User: The target is an MGMT family protein from the TACK group of archaea: MPLLVYQIKEGKIRRAKIEDYIEIVSAILQLIPEGRVSSYGSIAKALNVNPKLIGKIMKLNKHPIVYPCHRIIKSDGKIGGYSGPGGQKFKKMLLEFEGVKILKNDRVDLESFIDINDLCR

The starting binder is a nanobody, numbered sequentially along its chain: QVQLVESGGGLVQPGGSLRLSCAASGITFSRSIMGWYRQAPGKQRELVARSFPGGIIQYADSVKGRFTISRDNDKSTVYLQMNSLKPEDTAVYYCNIYGFPRSGSGTDSSWGQGTQVTVSS

This is the structural model for those sequences.
Amino acid sequence: MPLLVYQIKEGKIRRAKIEDYIEIVSAILQLIPEGRVSSYGSIAKALNVNPKLIGKIMKLNKHPIVYPCHRIIKSDGKIGGYSGPGGQKFKKMLLEFEGVKILKNDRVDLESFIDINDLCR
Amino acid sequence: QVQLVESGGGLVQPGGSLRLSCAASGITFSRSIMGWYRQAPGKQRELVARSFPGGIIQYADSVKGRFTISRDNDKSTVYLQMNSLKPEDTAVYYCNIYGFPRSGSGTDSSWGQGTQVTVSS
């Protein structure tokens, strides 16, 4: 079920295109503050898309400082991969520097987790 | 502090219309995720409509084609236009906002007090 775009001036609705998905994922990344993480699954559920699309968009991120894709982890709580320099080891180091507690087996402490799909928690 | 003020609920006949408003203060409105949720007696709260930054919109299947979410950044207000109302739309409707408060650090998720919508003959 594709997302819709509300064109405020015209009061009209259109179907979302790939550039809209890139824009919204980028905006969501900026809503995950330092010291917190979210997951591919939670973003995918919020947008009603396949998590693989979220992962693909993350790999296209040319500005990882502005759009902090290192703050996105796997649904099982494990840190997961990082397509930037230094791979998973660098991602782990960034998260720890930001104050994210990483437990054994590279699992992130749930206190740091933000569920984008269920913000009422 | 983030404050949300909901209005526009009431009693309406089947087939009628209502427009809900939710005015927000204390938060960076244009970059926030906003949503309308509803809870009928004895049921779990459910997402009705969600507005992402940039005018990207999601609807529950049960309200597609009948409800329209919109936002006015100048008034810091999110709306829910509800047309072709049915008795099963009867619920308390809550607005939610998630984003960066104008003061403080991190992100915040805030809820309105709710407004009753009753669809009955």

Advisor: All structures and binding outcomes here are predictions, and none is measured.

User: The first trial makes F52Y and F100Y in the binder. Phe52 in CDR2 rests against target Ile24, Ile28, Ala46 and Leu47, and Phe100 in CDR3 against Gln30, Leu31 and Pro33. What is the net effect on binding?

Advisor: A predicted gain, so this becomes the template. Tyr52 hydrogen-bonds to the backbone of target Ala46, and Tyr100 to that of Gln30. Tyrosine probably adds polar anchoring while keeping most ring packing, though either mutation could be responsible.

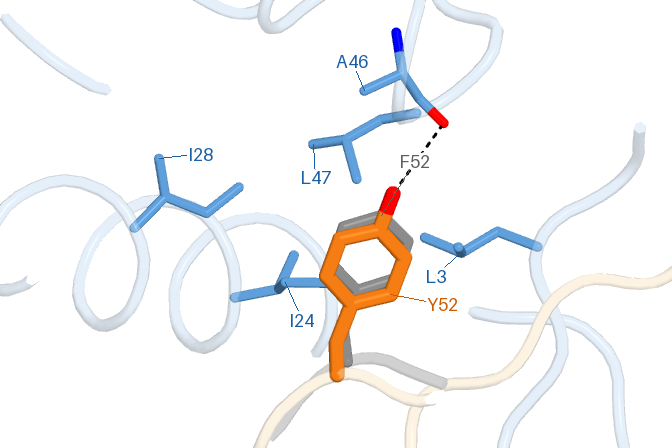
F52Y near target Ile24, Ala46 and Leu47, with the old side chain gray, the new one orange and target residues blue. Each close-up shows one of several predicted models, with close polar atoms joined by dashes; the text goes by what most predictions agree on, which may be fewer bonds.

User: Assume Q58M and G106V are introduced. Gln58 touches target Leu3 and hydrogen-bonds to Ala46's backbone, while Gly106 grazes Pro33. Is binding predicted to drop?

Advisor: Yes, so the template stays. Met58 keeps target Leu3 but loses the hydrogen bond, a plausible cost, and Val106 gains little contact.

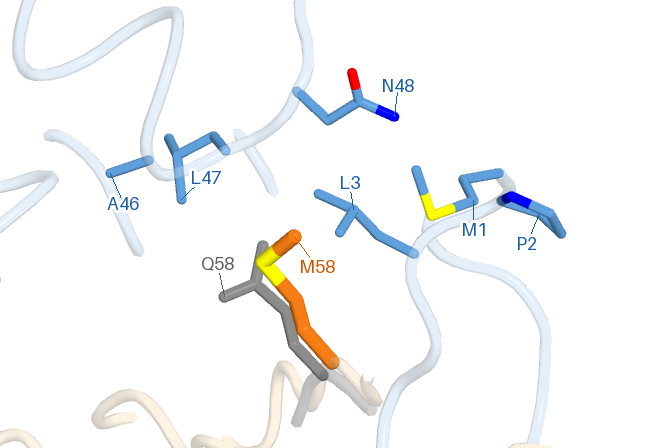
Q58M near target Leu3 and Ala46.

User: Would R31N, I33V and T107Y strengthen the grip? In CDR1, Arg31 brushes target Gln30 and Leu31, and Ile33 meets Leu31 and Leu119. Thr107 lies against Pro33.

Advisor: No, the predicted grip weakens sharply. No reliable bound arrangement emerges, so contacts cannot explain why.

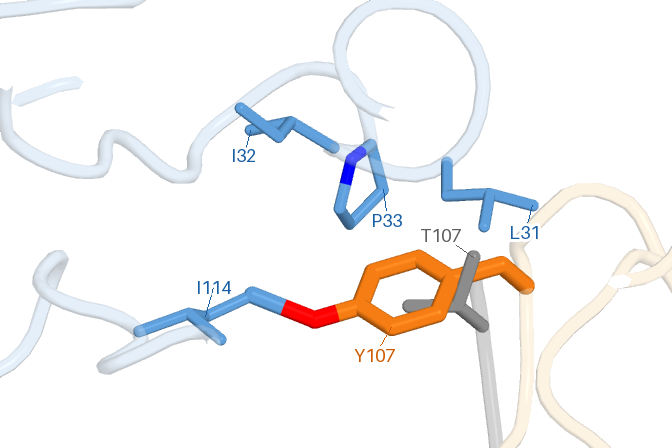
T107Y near target Leu31 and Pro33.

User: Do Q58L and Y100L improve complementarity? Gln58 bonds to target Ala46's backbone, and Tyr100 to Gln30's while covering Leu31 and Pro33.

Advisor: No, predicted binding is far worse, and the binder's placement is uncertain. Leucine's side chain can form neither hydrogen bond, which may contribute.

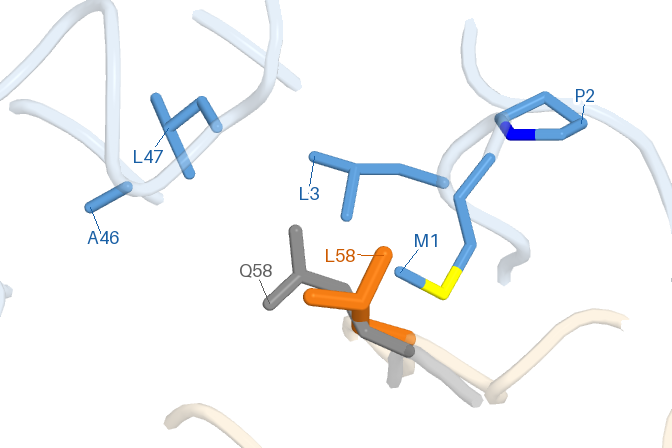
Q58L near target Leu3 and Ala46.

User: What is the net effect of G55N? Gly55 in CDR2 forms a backbone-to-backbone hydrogen bond with target Tyr6.

Advisor: A predicted gain, and Asn55 joins the template. It keeps that bond and adds contact with target Tyr6 and Ile8, probably filling space that glycine leaves empty.

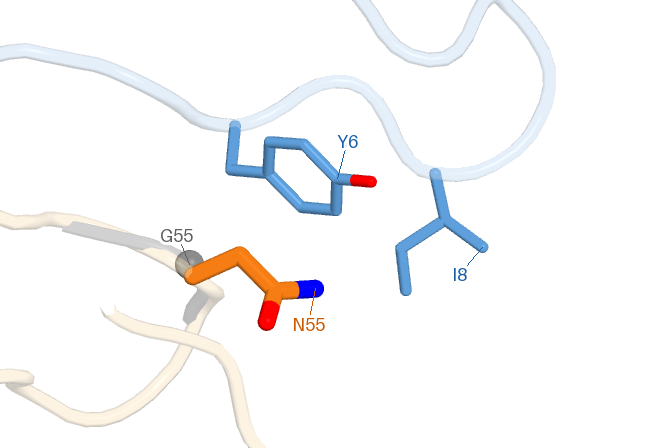
G55N beside target Tyr6 and Ile8.

User: Suppose I56L and Y59A are made. Ile56 sits against target Leu3, Asp20 and Ile24, and Tyr59 against Leu4. Is binding expected to drop?

Advisor: No, it is predicted to stay level, and neither is kept. Leu56 holds the same partners and adds target Val5, while Ala59 loses Leu4. Both may be harmless, or their effects may cancel.

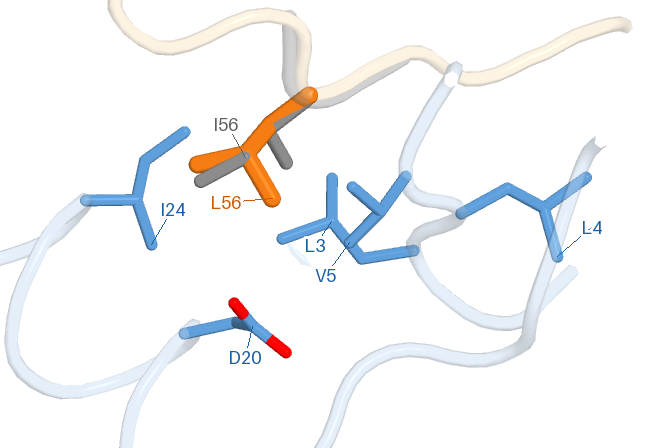
I56L among target Leu3, Val5, Asp20 and Ile24.

User: Would N55M, I57W and Y100I tighten the grip? Asn55 and Ile57 pair with the target's backbone at Tyr6 and Leu4, their side chains reaching Ile8 and Ile13, respectively. Tyr100 spans Gln30, Leu31 and Pro33.

Advisor: No, the predicted grip is much weaker. The backbone pairing survives and Trp57 touches more of the target strand, but Ile100 retains only target Leu31. That loss may outweigh the added packing, though no mutation is isolated.

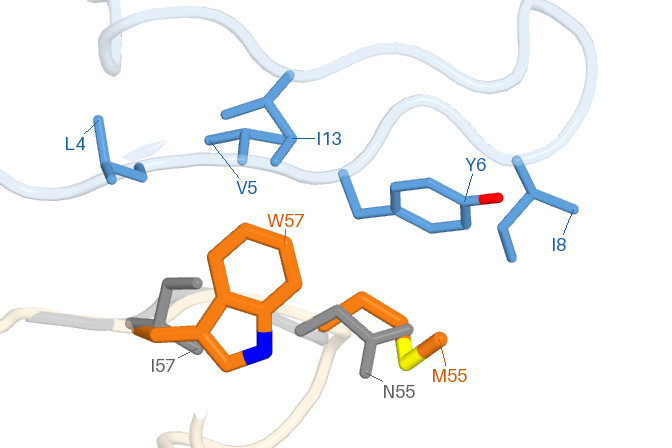
I57W and N55M along target Leu4, Tyr6, Ile8 and Ile13.

User: Do I33S, Y59R and Y100W improve the fit? Ile33 contacts target Leu31 and Leu119, Tyr59 contacts Leu4, and Tyr100 bonds to Gln30.

Advisor: No, modelled binding worsens greatly, with no dependable placement. Serine gives up hydrophobic bulk and tryptophan lacks tyrosine's hydroxyl, but the cause is unresolved.

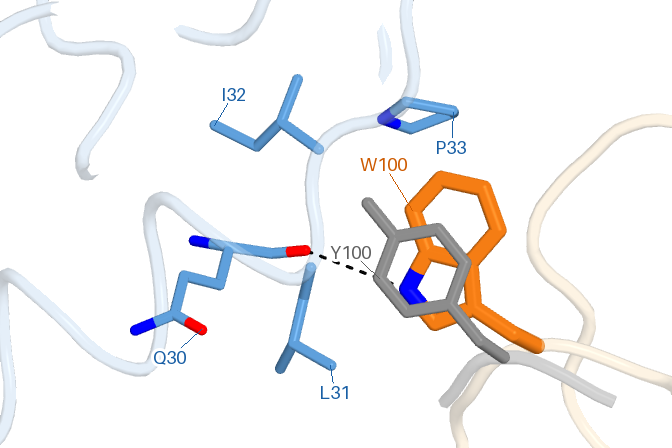
Y100W near target Gln30, Leu31 and Pro33.

User: What is the net effect of Y52F, N55G and Y100L? In the template, Tyr52 touches target Leu3, Ile24 and Leu47, Asn55 touches Tyr6 and Ile8, and Tyr100 touches Gln30, Leu31 and Pro33.

Advisor: A large predicted loss. Phe52 loses target Leu3, Gly55 keeps only its backbone bond, and Leu100 reaches only Leu31. Binder Arg50 also loses its bonds to target Ile116 and Asn117. Undoing earlier gains while removing the ring at 100 probably accounts for it.

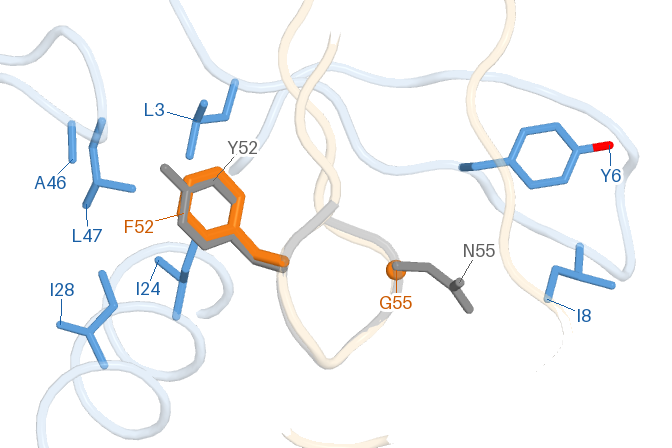
Y52F and N55G near target Tyr6, Ile8, Ile24 and Leu47.

User: Assume Y52S and I56V are introduced. Both original residues lean on target Leu3 and Ile24. Is binding predicted to fall?

Advisor: Yes, steeply, and no trustworthy complex forms. Shrinking both side chains may leave this hydrophobic patch poorly filled.

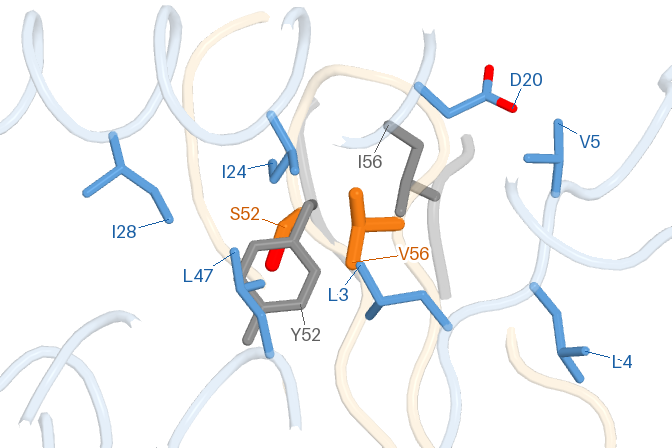
I56V and Y52S laid onto the earlier design's pose, near target Leu3, Ile24 and Leu47.

User: Would Y59A alone strengthen the grip? Tyr59 rests on target Leu4.

Advisor: No, predicted binding stays roughly where it was, and the template stands. Ala59 only skims target Met1, so the ring seems dispensable. This also suggests that I56L was neutral earlier.

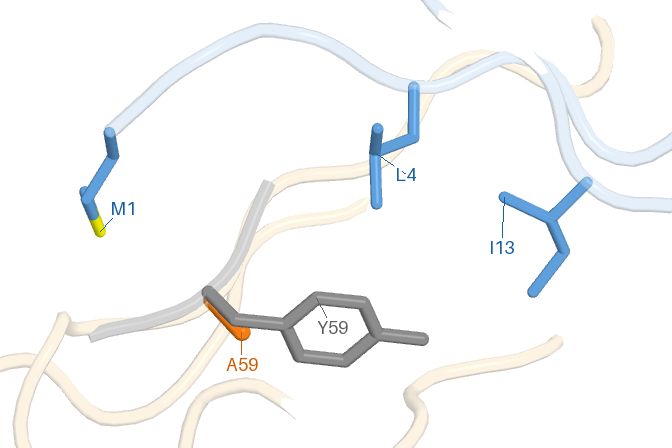
Y59A near target Met1, Leu4 and Ile13.

User: Do Y100S and G106A improve complementarity? Tyr100 bonds to target Gln30 and covers Leu31 and Pro33, which Gly106 hardly reaches.

Advisor: No, predicted binding is much worse. Ser100 makes no lasting contact, and Ala106 remains marginal. A hydroxyl is apparently not enough without the ring to carry it to the target.

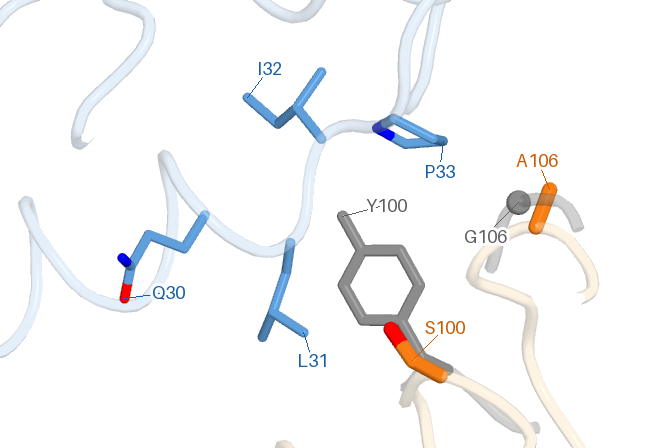
Y100S and G106A near target Gln30, Leu31 and Pro33.

User: What is the net effect of Y59M with Y100S? Tyr59 lies on target Leu4, and Tyr100 on Gln30, Leu31 and Pro33.

Advisor: A predicted loss. Both new side chains only graze the target, and binder Arg50 loses its backbone bonds. Since position 59 tolerates alanine, Y100S is the likelier cause.

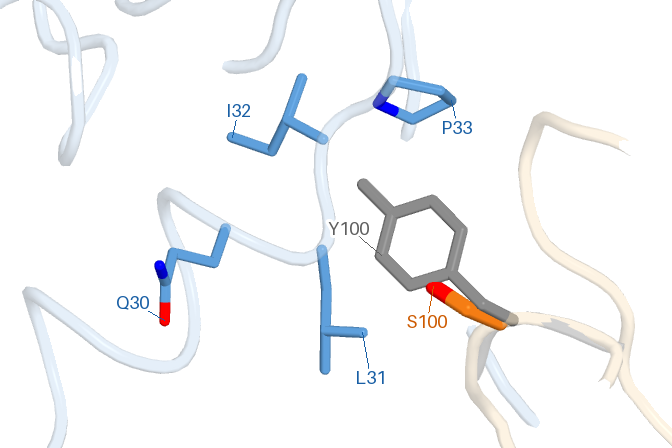
Y100S near target Gln30, Leu31 and Pro33.

User: Suppose R31K is made, where Arg31 just brushes target Leu31. Is binding expected to drop?

Advisor: No, it is predicted to hold level, so the template keeps Arg31. Lysine preserves the charge and the faint contact, which probably explains the tolerance.

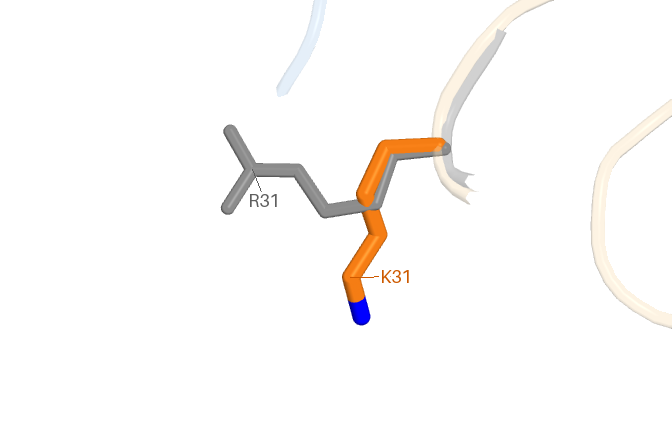
R31K, with no target residue close enough to be drawn.

User: Would Y52F and Y98L strengthen the grip? Tyr52 meets target Leu3, Ile24 and Leu47. Tyr98 in CDR3 hydrogen-bonds to Leu31's backbone and contacts Leu31, Ile114 and Leu119.

Advisor: No, the predicted grip weakens greatly. Phe52 keeps those partners, but Leu98 loses the hydrogen bond and target Ile114, and binder Arg50 again loses its bonds. That points toward Y98L without proving it.

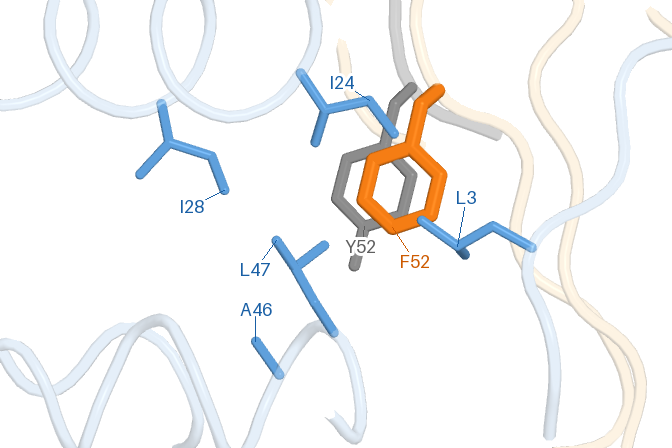
Y52F among target Leu3, Ile24 and Leu47.

User: Do G54M, I56L and S109I improve complementarity? Gly54 scarcely reaches target Glu23, Ile56 touches Leu3, Asp20 and Ile24, and Ser109 hydrogen-bonds to Leu119's backbone.

Advisor: Yes, predicted binding improves, and all three enter the template. Met54 lies against target Glu23, and Leu56 keeps the same partners. Ile109 trades its hydrogen bond for hydrophobic contact with target Leu119, whose backbone now bonds to binder Asn96. Since I56L seemed neutral before, new packing at 54 or 109 is the likelier source.

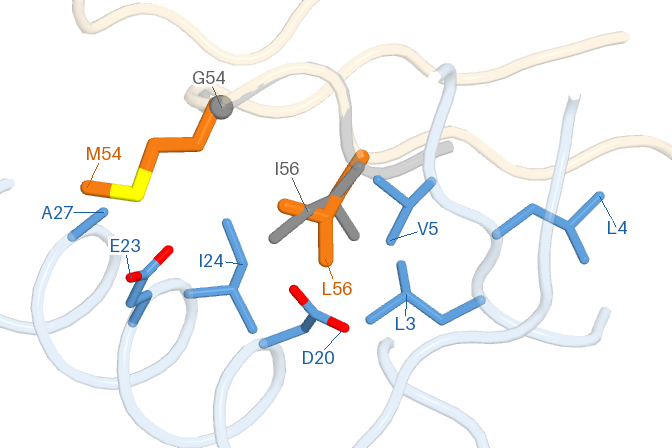
I56L and G54M near target Leu3, Asp20, Glu23 and Ile24.

User: Which design is best overall?

Advisor: This latest template, carrying F52Y, G54M, G55N, I56L, F100Y and S109I, is predicted to bind far better than the start, with a confidently modelled interface.

Its sequence is: QVQLVESGGGLVQPGGSLRLSCAASGITFSRSIMGWYRQAPGKQRELVARSYPMNLIQYADSVKGRFTISRDNDKSTVYLQMNSLKPEDTAVYYCNIYGYPRSGSGTDISWGQGTQVTVSS

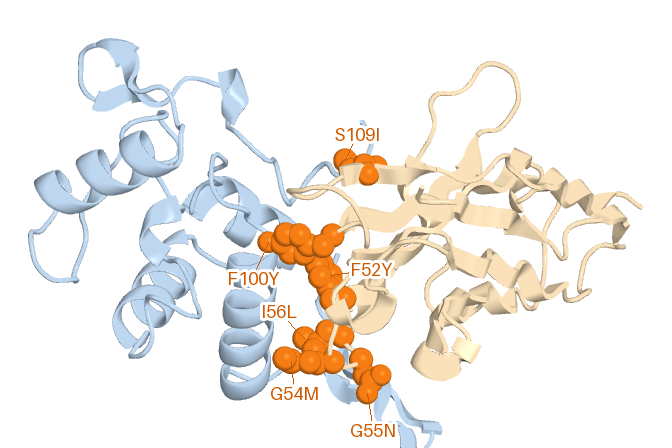
The final complex, with the target pale blue, the binder pale orange and side chains that differ from the start as orange spheres.

User: What does this target want from a binder?

Advisor: The predictions favor hydrophobic packing anchored by hydrogen bonds to the target's backbone. In CDR2, binder positions 55 and 57 pair with the strand at target Tyr6 and Leu4, and asparagine suits 55 better than glycine. An aromatic ring at 52 and leucine or isoleucine at 56 cover target Leu3 and Ile24, while Arg50 and Gln58 supply polar anchors.

In CDR3, they favor tyrosines at 98 and 100, bonding to the backbone of target Leu31 and Gln30 and packing around them. Binder Ile33 and Ile109 cover target Leu119, and Met54 reaches Glu23, though none of these is tested alone. Binder positions 31 and 59 tolerate lysine and alanine, respectively.

The predictions disfavor small or aliphatic residues at 100, leucine at 98, nonpolar replacements for Gln58, and shrinking 52 and 56 together. Each of those warnings comes from combined mutations, so individual blame remains an inference.